Researcher: The site on bacterial 6-carboxy-5,6,7,8-tetrahydropterin synthase mixes histidines, charged groups and exposed backbone with a few greasy side chains. How does an antibody cover the greasy parts while satisfying the polar ones?

The target: MPIVKLNCIVTFAASHFLTKYKGKCENLHGHNYKLVITIEDTVKENGMAIDFKDIKQIAEDKVLKIVDHRHLNDIIDNPSAENLAVWVWDKLKNDLPLIKLTVFETEDYYCEYEGK

The starting antibody: VH: QVQLVQSGGEVKKPGASVKVSCKASGYTFTDGMLSWVRQAPGQGLEWMGWITPSSGDTNYEQKFQGRVTMTTDTSTGTAYMELRSLTSDDTAVYYCARATLEKDDDGKLHQLDVWGQGTTVTVSS VL: DIQLTQSPDSLAVSLGERATINCKSSQSLLFKKFNQYFLAWYQQKPGQPPKLLIYWASNRASGVPDRFSGSGSGTDFTLTISSLQAEDVAVYYCQQSRTLLLTFGGGTKVDIK

Predicted complex (target, then binder):
């Protein structure tokens, strides 16, 4: 059976400030984060892998309901894009066959995390 | 001294657009966030949205989605708010306001410590 | 969305007497990381922009007289003017920033009796 990579893109707005850079916090920044959830699955006899609606619903329930329109510092210690990626991985790893998470903090800056 | 100086008042007809400017001085413009807040005559304060000048990221209150655009010009330290498809309900004073910049490590988070003087927009037929 | 309800809508207080303004939030405003409440108070005099008085529920902003104090926790907050002065005639607003979708209370007008 063919193996495919499926990508689900979700977005949320949140703010953060990073702590302990040269003993100082940076100022509050708001961002529209983009999260690309990459999973690996087999194409079954019916011609389908896991339903995209199910991937999106799990991401909404396990991640977006917690972080959307929130100050990330209340949820994640020192919420860099890297730490956010690790946090999201931990929220989704038991529900999805994850192979990669990509977190865009801005359109030009992103972090990829593969669970290692 | 930290200041936010806004453009002058405007009179508009229904269906028109308005673009209000907010010139910042006395601090690093790309630090933190700015908000726009409006106040209709005799009414309370209504938050419209925020912008992060360093990235250009914005987020708008639901009722303004599709009608508002907030931008910045970092070379001049100026923020802009454009509101389209004006109605008489948009008659208000429009303020820009800065989220508090942290001097110490305790973070003040989204308290609006410096306000512009306000720009009166009157929408009349 | 977090709703803020201020009471009273207006009050008149004799010079030198105490004025008390309440703000109730539909949800807790606690920021757990710093054990602080995302509640601010603003003063707005006629024809002027709002001015920040109190942040994190109880901290006075720079240059704000000692007669202004904030208190409260969770969902219930109070602004107190311990001895009202003539220059304190204004409308007072509470504001939450527990979420990025900022909301203000409806305002409380304070006048001299």
């Amino acid at each position: 059976m063919p193996i495919v990579k499926l990508n689900c893109i979700v977005t949320f707005a949140a703010s953060h400030f990073l702590t302990k850079y040269k003993g100082k916090c940076e100022n509050l920044h708001g961002h529209n984060y983009k999260l690309v959830i990459t999973i690996e699955d087999t194409v079954k006899e019916n011609g389908m892998a896991i339903d995209f609606k199910d991937i999106k619903q799990i991401a909404e329930d396990k991640v977006l309901k917690i972080v959307d329109h929130r100050h990330l510092n209340d949820i994640i210690d020192n919420p860099s894009a890297e730490n956010l990626a690790v946090w999201v991985w931990d929220k989704l790893k038991n529900d999805l066959p994850l192979i990669k998470l990509t977190v865009f903090e801005t359109e030009d800056y992103y972090c990829e995390y593969e669970g290692k | 001294q930290v200041q936010l100086v806004q453009s002058g008042g405007e009179v508009k007809k229904p269906g028109a657009s308005v673009k209000v400017s907010c010139k910042a001085s006395g601090y690093t413009f790309t630090d933190g966030m700015l908000s726009w807040v409006r106040q209709a005559p005799g009414q309370g304060l209504e938050w419209m949205g925020w912008i992060t000048p360093s990235s250009g990221d914005t987020n708008y209150e639901q009722k303004f989605q599709g009608r508002v655009t907030m931008t910045t010009d970092t070379s001049t330290g100026t923020a802009y708010m454009e509101l389209r498809s004006l109605t008489s309900d948009d008659t208000a004073v429009y303020y820009c306001a800065r989220a508090t910049l942290e001097k110490d490590d305790d973070g003040k988070l989204h308290q609006l410590d410096v306000w512009g003087q306000g720009t009166t927009v009157t929408v009349s037929s | 969305d977090i709703q803020l309800t201020q009471s009273p809508d207006s009050l008149a207080v004799s010079l030198g007497e105490r004025a008390t303004i309440n703000c109730k939030s539909s949800q807790s405003l606690l920021f757990k990381k710093f054990n602080q409440y995302f509640l601010a108070w603003y003063q707005q005099k006629p024809g002027q922009p709002p001015k920040l008085l109190i942040y994190w529920a109880s901290n006075r902003a720079s240059g704000v007289p000692d007669r202004f104090s904030g208190s409260g926790s969770g969902t219930d907050f109070t602004l107190t003017i311990s001895s009202l002065q003539a220059e304190d005639v204004a409308v007072y607003y509470c504001q939450q920033s527990r979420t990025l979708l900022l909301t203000f209370g409806g305002g409380t007008k304070v006048d001299i009796k």

Modeller: Every structure and change in binding here is a prediction, not a measurement. Numbering runs sequentially along each chain. Residues marked heavy or light are the antibody's, and the rest are the target's.

Researcher: Take heavy Thr52→Ser + heavy Ser55→Thr + light Leu100→Ser. Heavy Thr52 rests on His29 and hydrogen-bonds to the Gly30 backbone, while heavy Ser55 grazes Gly30, His31 and Thr106. Light Leu100 covers Ala14, Ser15 and His69, pairing backbones with the last.

Modeller: That comes out far behind in the prediction, with no reliable pose. Lost nonpolar packing may be responsible, but no single substitution can be blamed. The start remains the working design.

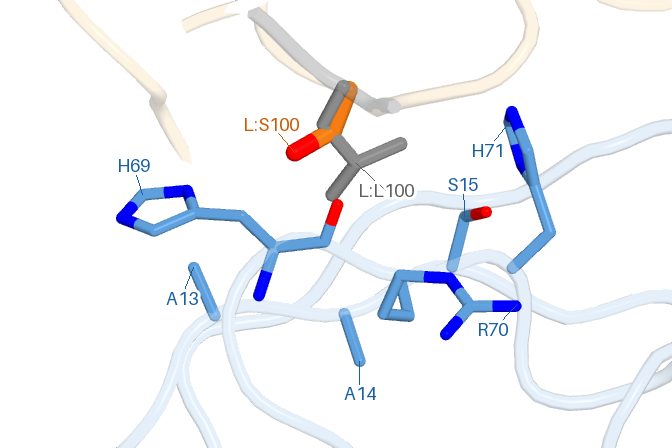
Light Leu100→Ser near Ala14, Ser15 and His69, overlaid on the earlier pose, with the old side chain gray, the new orange and target residues blue. These views use one predicted model apiece and draw its polar contacts as dashes; only those that persist from model to model count as bonds in the text.

Researcher: What about light Phe34→Leu, whose ring lies against Phe17?

Modeller: The prediction is about level, so nothing changes. Leucine makes no lasting contact, suggesting the ring is dispensable in this setting.

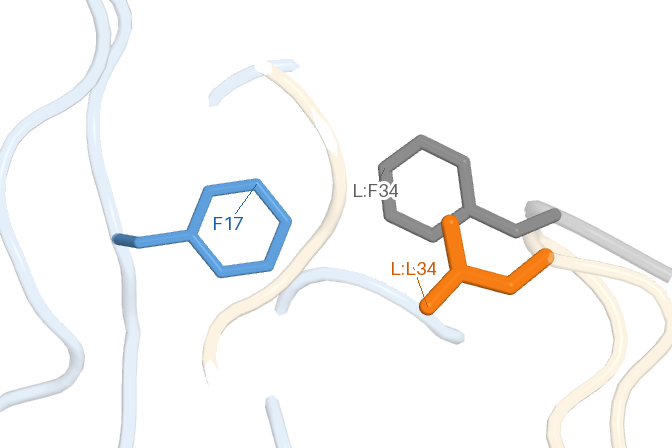
Light Phe34→Leu beside Phe17.

Researcher: Heavy Asn59 only brushes Ala13, Asn32 and His69. And heavy Asn59→Tyr?

Modeller: Level again, and not kept. Tyrosine lies against Ala13 and His69 and hydrogen-bonds to the latter, yet brings no predicted gain.

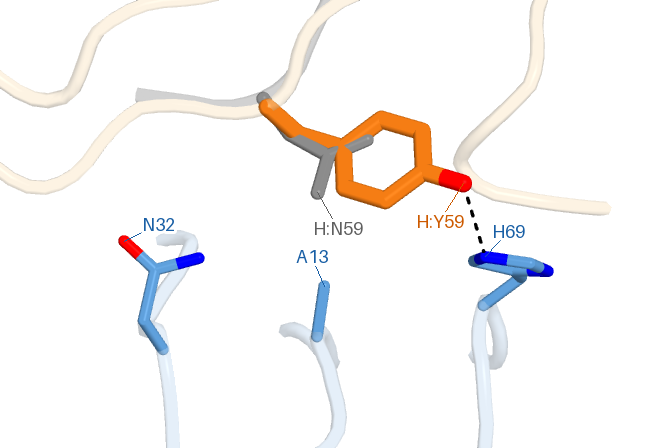
Heavy Asn59→Tyr with Ala13, Asn32 and His69.

Researcher: Heavy Thr58→His, where the backbone hydrogen-bonds to Asn32?

Modeller: It comes out ahead and becomes the working design. The backbone bond persists, and heavy Asp57 now nestles against Asn32. Histidine adds no contact itself, so the benefit may be indirect.

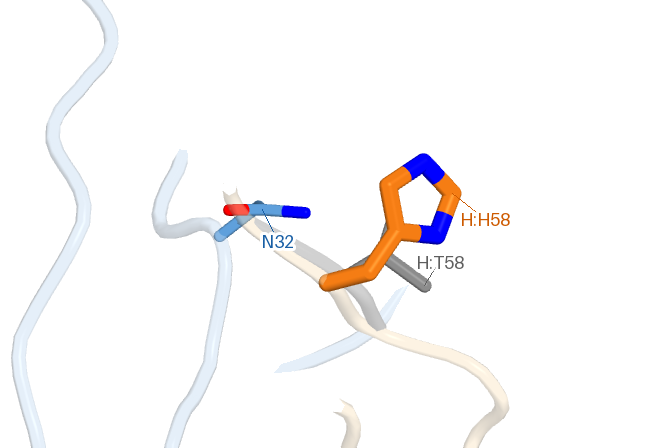
Heavy Thr58→His beside Asn32.

Researcher: Consider heavy Met33→Ile + light Phe31→Leu. The methionine spans Leu28, His29 and Gly30, and the phenylalanine meets Asn73 and Asp74.

Modeller: It ties with the working design, which stays. Isoleucine holds Leu28 and His29, leucine touches His71 and Asp74, and new contacts from neighboring light residues may compensate for those lost.

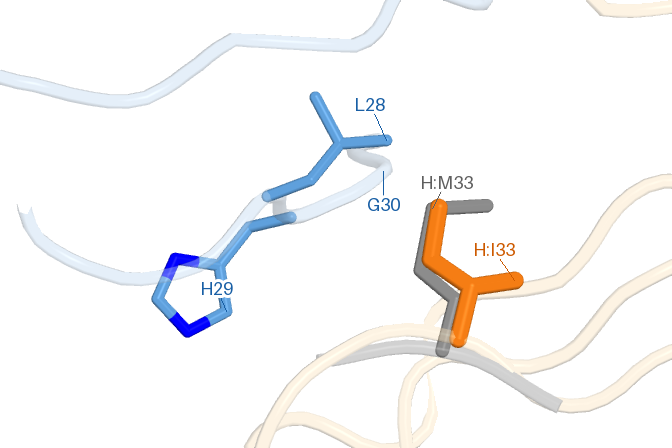
Heavy Met33→Ile against Leu28, His29 and Gly30.

Researcher: Heavy Asp57→Gly + heavy Leu101→Asn + light Phe34→Lys? The aspartate hydrogen-bonds to His31 and touches Asn32, the leucine contacts Asn27, and the ring meets Phe17.

Modeller: No real change is predicted, so none is kept. Asparagine bonds to the backbones of Glu26 and Leu28, but glycine gives up His31 and lysine finds no stable partner. Gains and losses may cancel.

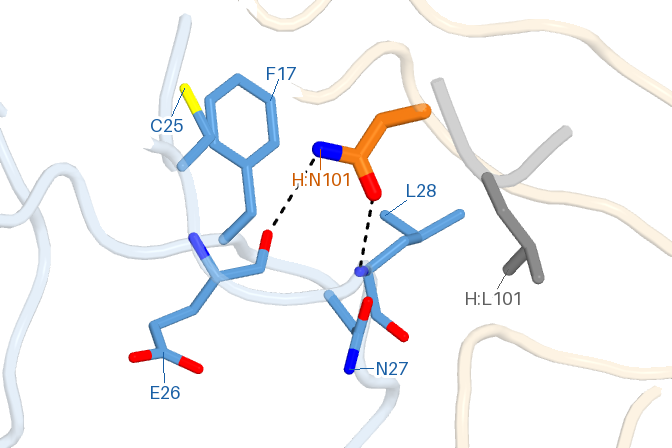
Heavy Leu101→Asn near Phe17, Glu26 and Leu28, with the old binder overlaid on the new pose.

Researcher: Suppose heavy Leu101→Asn + heavy Leu112→Lys. The first leucine touches Asn27, and the second has no regular partner.

Modeller: This pair comes out ahead and joins the working design. Asparagine bonds to the Glu26 backbone through both side chain and backbone, and its backbone also bonds to Asn27. Heavy Thr28 gains a hydrogen bond to Tyr21, and heavy Lys103 pairs backbones with Lys24. An amide plausibly suits exposed backbone, though the new lysine could contribute without touching the target.

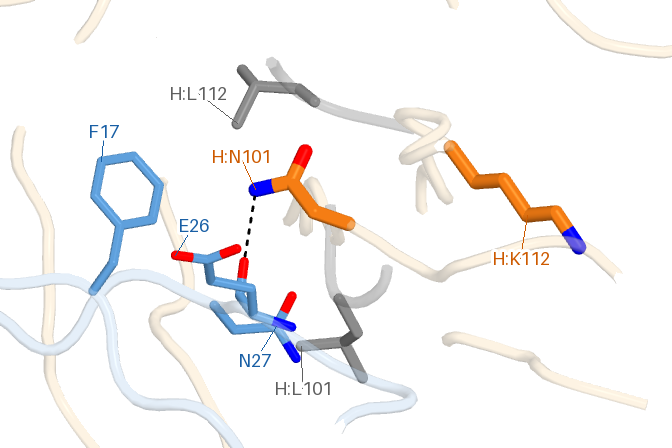
Heavy Leu101→Asn + heavy Leu112→Lys with Phe17, Glu26 and Asn27, the old binder overlaid on the new pose.

Researcher: Now heavy His58→Thr + heavy Thr100→Trp + light Arg98→Tyr. The histidine's backbone bonds to Asn32, and the threonine skims Asn27. The arginine forms a salt bridge with Asp74 but sits near the positive Arg70.

Modeller: The prediction puts it behind, and it is dropped. Tyrosine contacts and hydrogen-bonds to Arg70, while tryptophan still only skims Asn27. Undoing the earlier histidine gain may contribute, as heavy Asp57 loses its packing against Asn32.

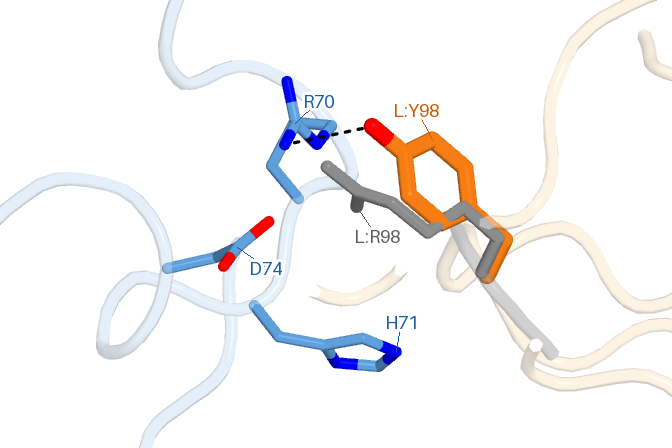
Light Arg98→Tyr among Arg70, His71 and Asp74.

Researcher: And light Phe34→Lys alone, replacing the ring on Phe17?

Modeller: That falls behind and is not kept. Lysine settles on no partner, heavy Asn101 loses its Glu26 bonds, and heavy Thr28 loses Tyr21. The cost may come from disturbing those bonds.

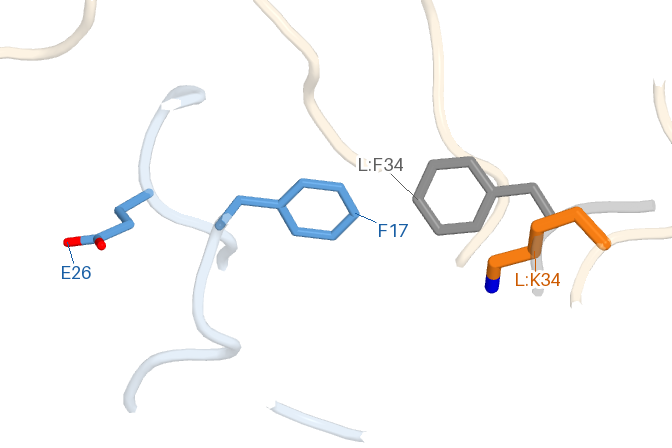
Light Phe34→Lys near Phe17 and Glu26.

Researcher: Heavy Asp57→Ser + heavy Thr100→Met + heavy Asn101→Asp? The old residues respectively hold His31 and Asn32, graze Asn27, and bond to Glu26 and Asn27.

Modeller: Far behind, so the working design stands. Serine still touches His31 and Asn32, methionine has no consistent contact, and the new aspartate scarcely reaches Lys24 and Glu26. A carboxylate cannot donate hydrogen bonds as an amide does and may repel Glu26, making it a suspect, though an unproven one.

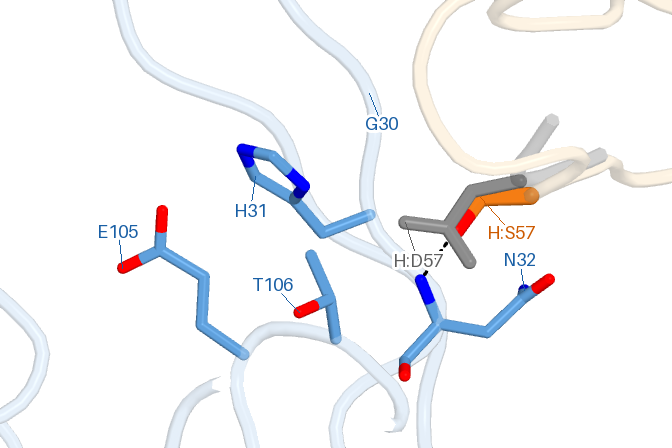
Heavy Asp57→Ser near Gly30, His31 and Asn32.

Researcher: What of heavy Met33→Leu + light Phe34→Leu, which touch Leu28 through Gly30 and Phe17 respectively?

Modeller: They come out far behind and are discarded. Heavy Leu33 keeps only Leu28, light Leu34 hardly reaches Phe17, and the Tyr21 bond disappears. Light Leu34 was tolerated in the starting design, so lost His29 packing may matter, but the background has changed too.

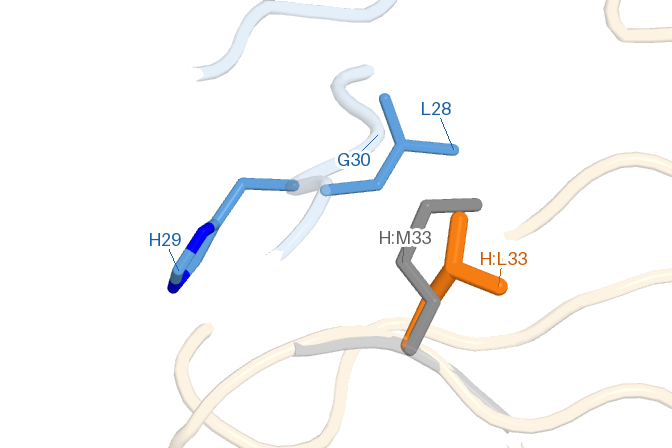
Heavy Met33→Leu by Leu28, His29 and Gly30.

Researcher: Heavy Asn59 now rests on Ala13. How does heavy Asn59→Gln fare?

Modeller: About even, and not adopted. Glutamine trades that contact for a hydrogen bond to His69. As with tyrosine, the position seems tolerant.

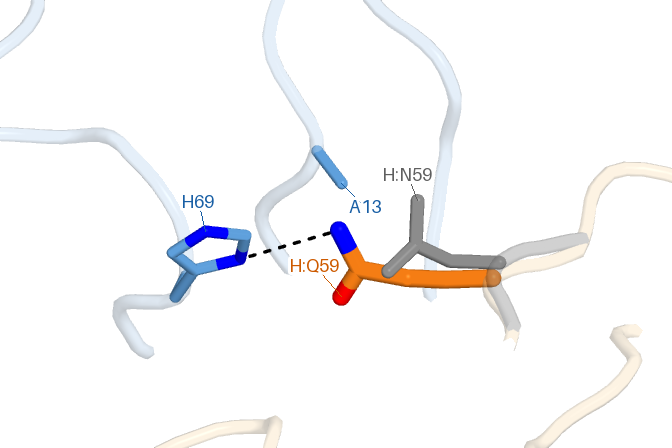
Heavy Asn59→Gln with Ala13 and His69.

Researcher: Light Lys32→His, whose backbone bonds to Asp74?

Modeller: The prediction scarcely moves, and lysine stays. Histidine adds packing against Asp74 and keeps the backbone bond, which probably matters more than the side chain.

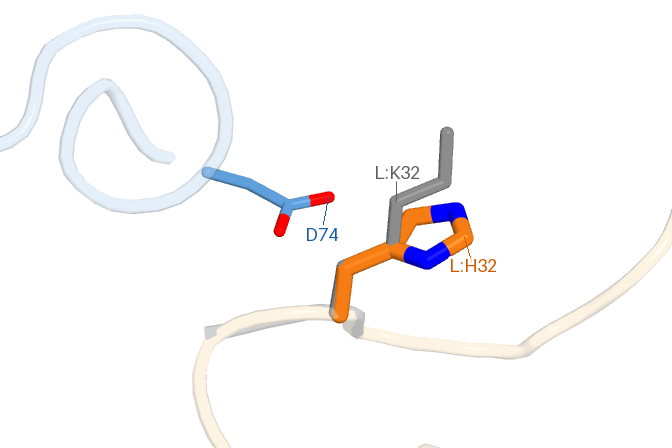
Light Lys32→His beside Asp74.

Researcher: Light Leu100 currently covers Ala14, Ser15, His69 and His71, pairing backbones with His69. What does light Leu100→His do?

Modeller: It lands far behind, so leucine stays. Histidine keeps the backbone pairing, reaches Ala13 and adds a His69 hydrogen bond, but loses Ser15 and His71. Leucine's nonpolar shape apparently fits better than a flat, polar ring.

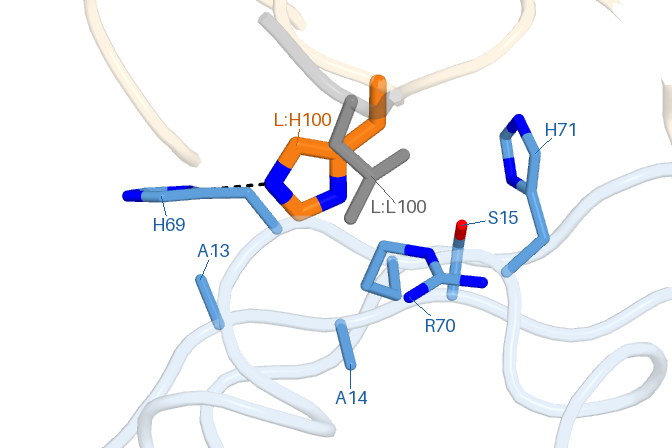
Light Leu100→His among Ala14, Ser15, His69 and His71.

Researcher: Light Thr99→Ile, at the fringe of His69, Arg70 and His71?

Modeller: A draw, and not carried forward. Isoleucine remains just as peripheral, so its extra hydrophobicity probably goes unused.

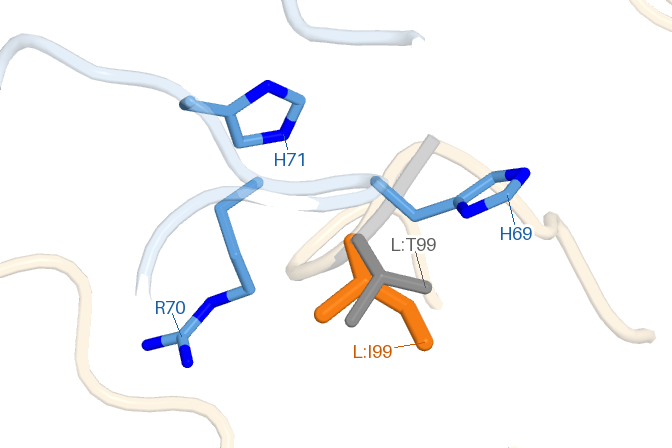
Light Thr99→Ile near His69, Arg70 and His71.

Researcher: Take heavy Asp57→Gly + light Phe34→Lys + light Arg98→Leu. The aspartate holds His31 and Asn32, the ring meets Phe17, and the arginine bridges to Asp74 beside Arg70.

Modeller: This comes out ahead and becomes the working design. Lysine now lies on Phe17 and forms a salt bridge with Glu26. Leucine removes the like charge near Arg70, and its backbone bonds to His71. Glycine makes little contact, but heavy Asp31 and heavy Ser54 gain hydrogen bonds to His29. Less repulsion and a closer fit may explain the gain, although the lysine lost ground alone, so credit belongs to the combination.

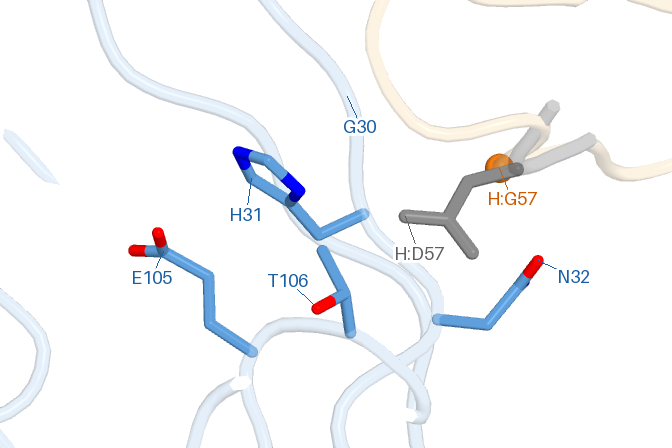
Heavy Asp57→Gly near Gly30, His31 and Asn32.

Researcher: Which design is best overall?

Modeller: That one, far ahead of the start in the prediction and with a confidently modelled interface. It carries heavy Asp57→Gly + heavy Thr58→His + heavy Leu101→Asn + heavy Leu112→Lys + light Phe34→Lys + light Arg98→Leu.

Its sequence: VH: QVQLVQSGGEVKKPGASVKVSCKASGYTFTDGMLSWVRQAPGQGLEWMGWITPSSGGHNYEQKFQGRVTMTTDTSTGTAYMELRSLTSDDTAVYYCARATNEKDDDGKLHQKDVWGQGTTVTVSS VL: DIQLTQSPDSLAVSLGERATINCKSSQSLLFKKKNQYFLAWYQQKPGQPPKLLIYWASNRASGVPDRFSGSGSGTDFTLTISSLQAEDVAVYYCQQSLTLLLTFGGGTKVDIK

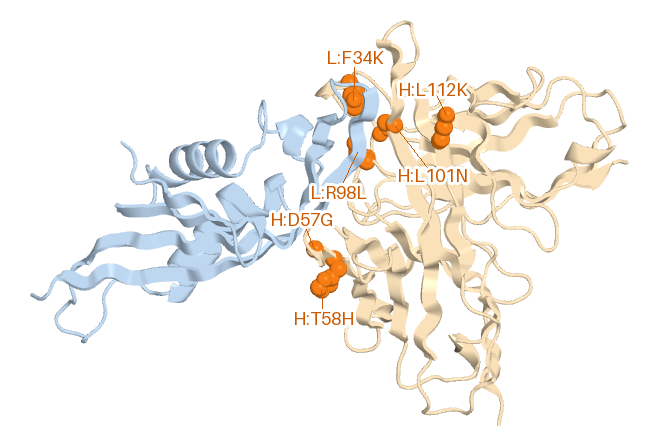
The final complex, with the target pale blue, the binder pale orange and side chains that differ from the start as orange spheres.

Researcher: So what does this target want?

Modeller: The predictions favor nonpolar packing flanked by hydrogen bonds to backbone. Keep light Leu100 against Ala14, Ser15, His69 and His71, heavy Met33 across Leu28 through Gly30, and heavy Thr52 beside His29 and Gly30. They also favor histidine at heavy 58 and, within the combinations tried, a neutral amide at heavy 101 facing Glu26. Leucine at light 98 and lysine at light 34 are favored together with glycine at heavy 57.

Avoid polar replacements for light Leu100 and an unaccompanied lysine at light 34, and be wary of aspartate at heavy 101 or leucine at heavy 33. The substitutions tried at heavy 59, light 32 and light 99 offer no predicted gain, even where they add contacts.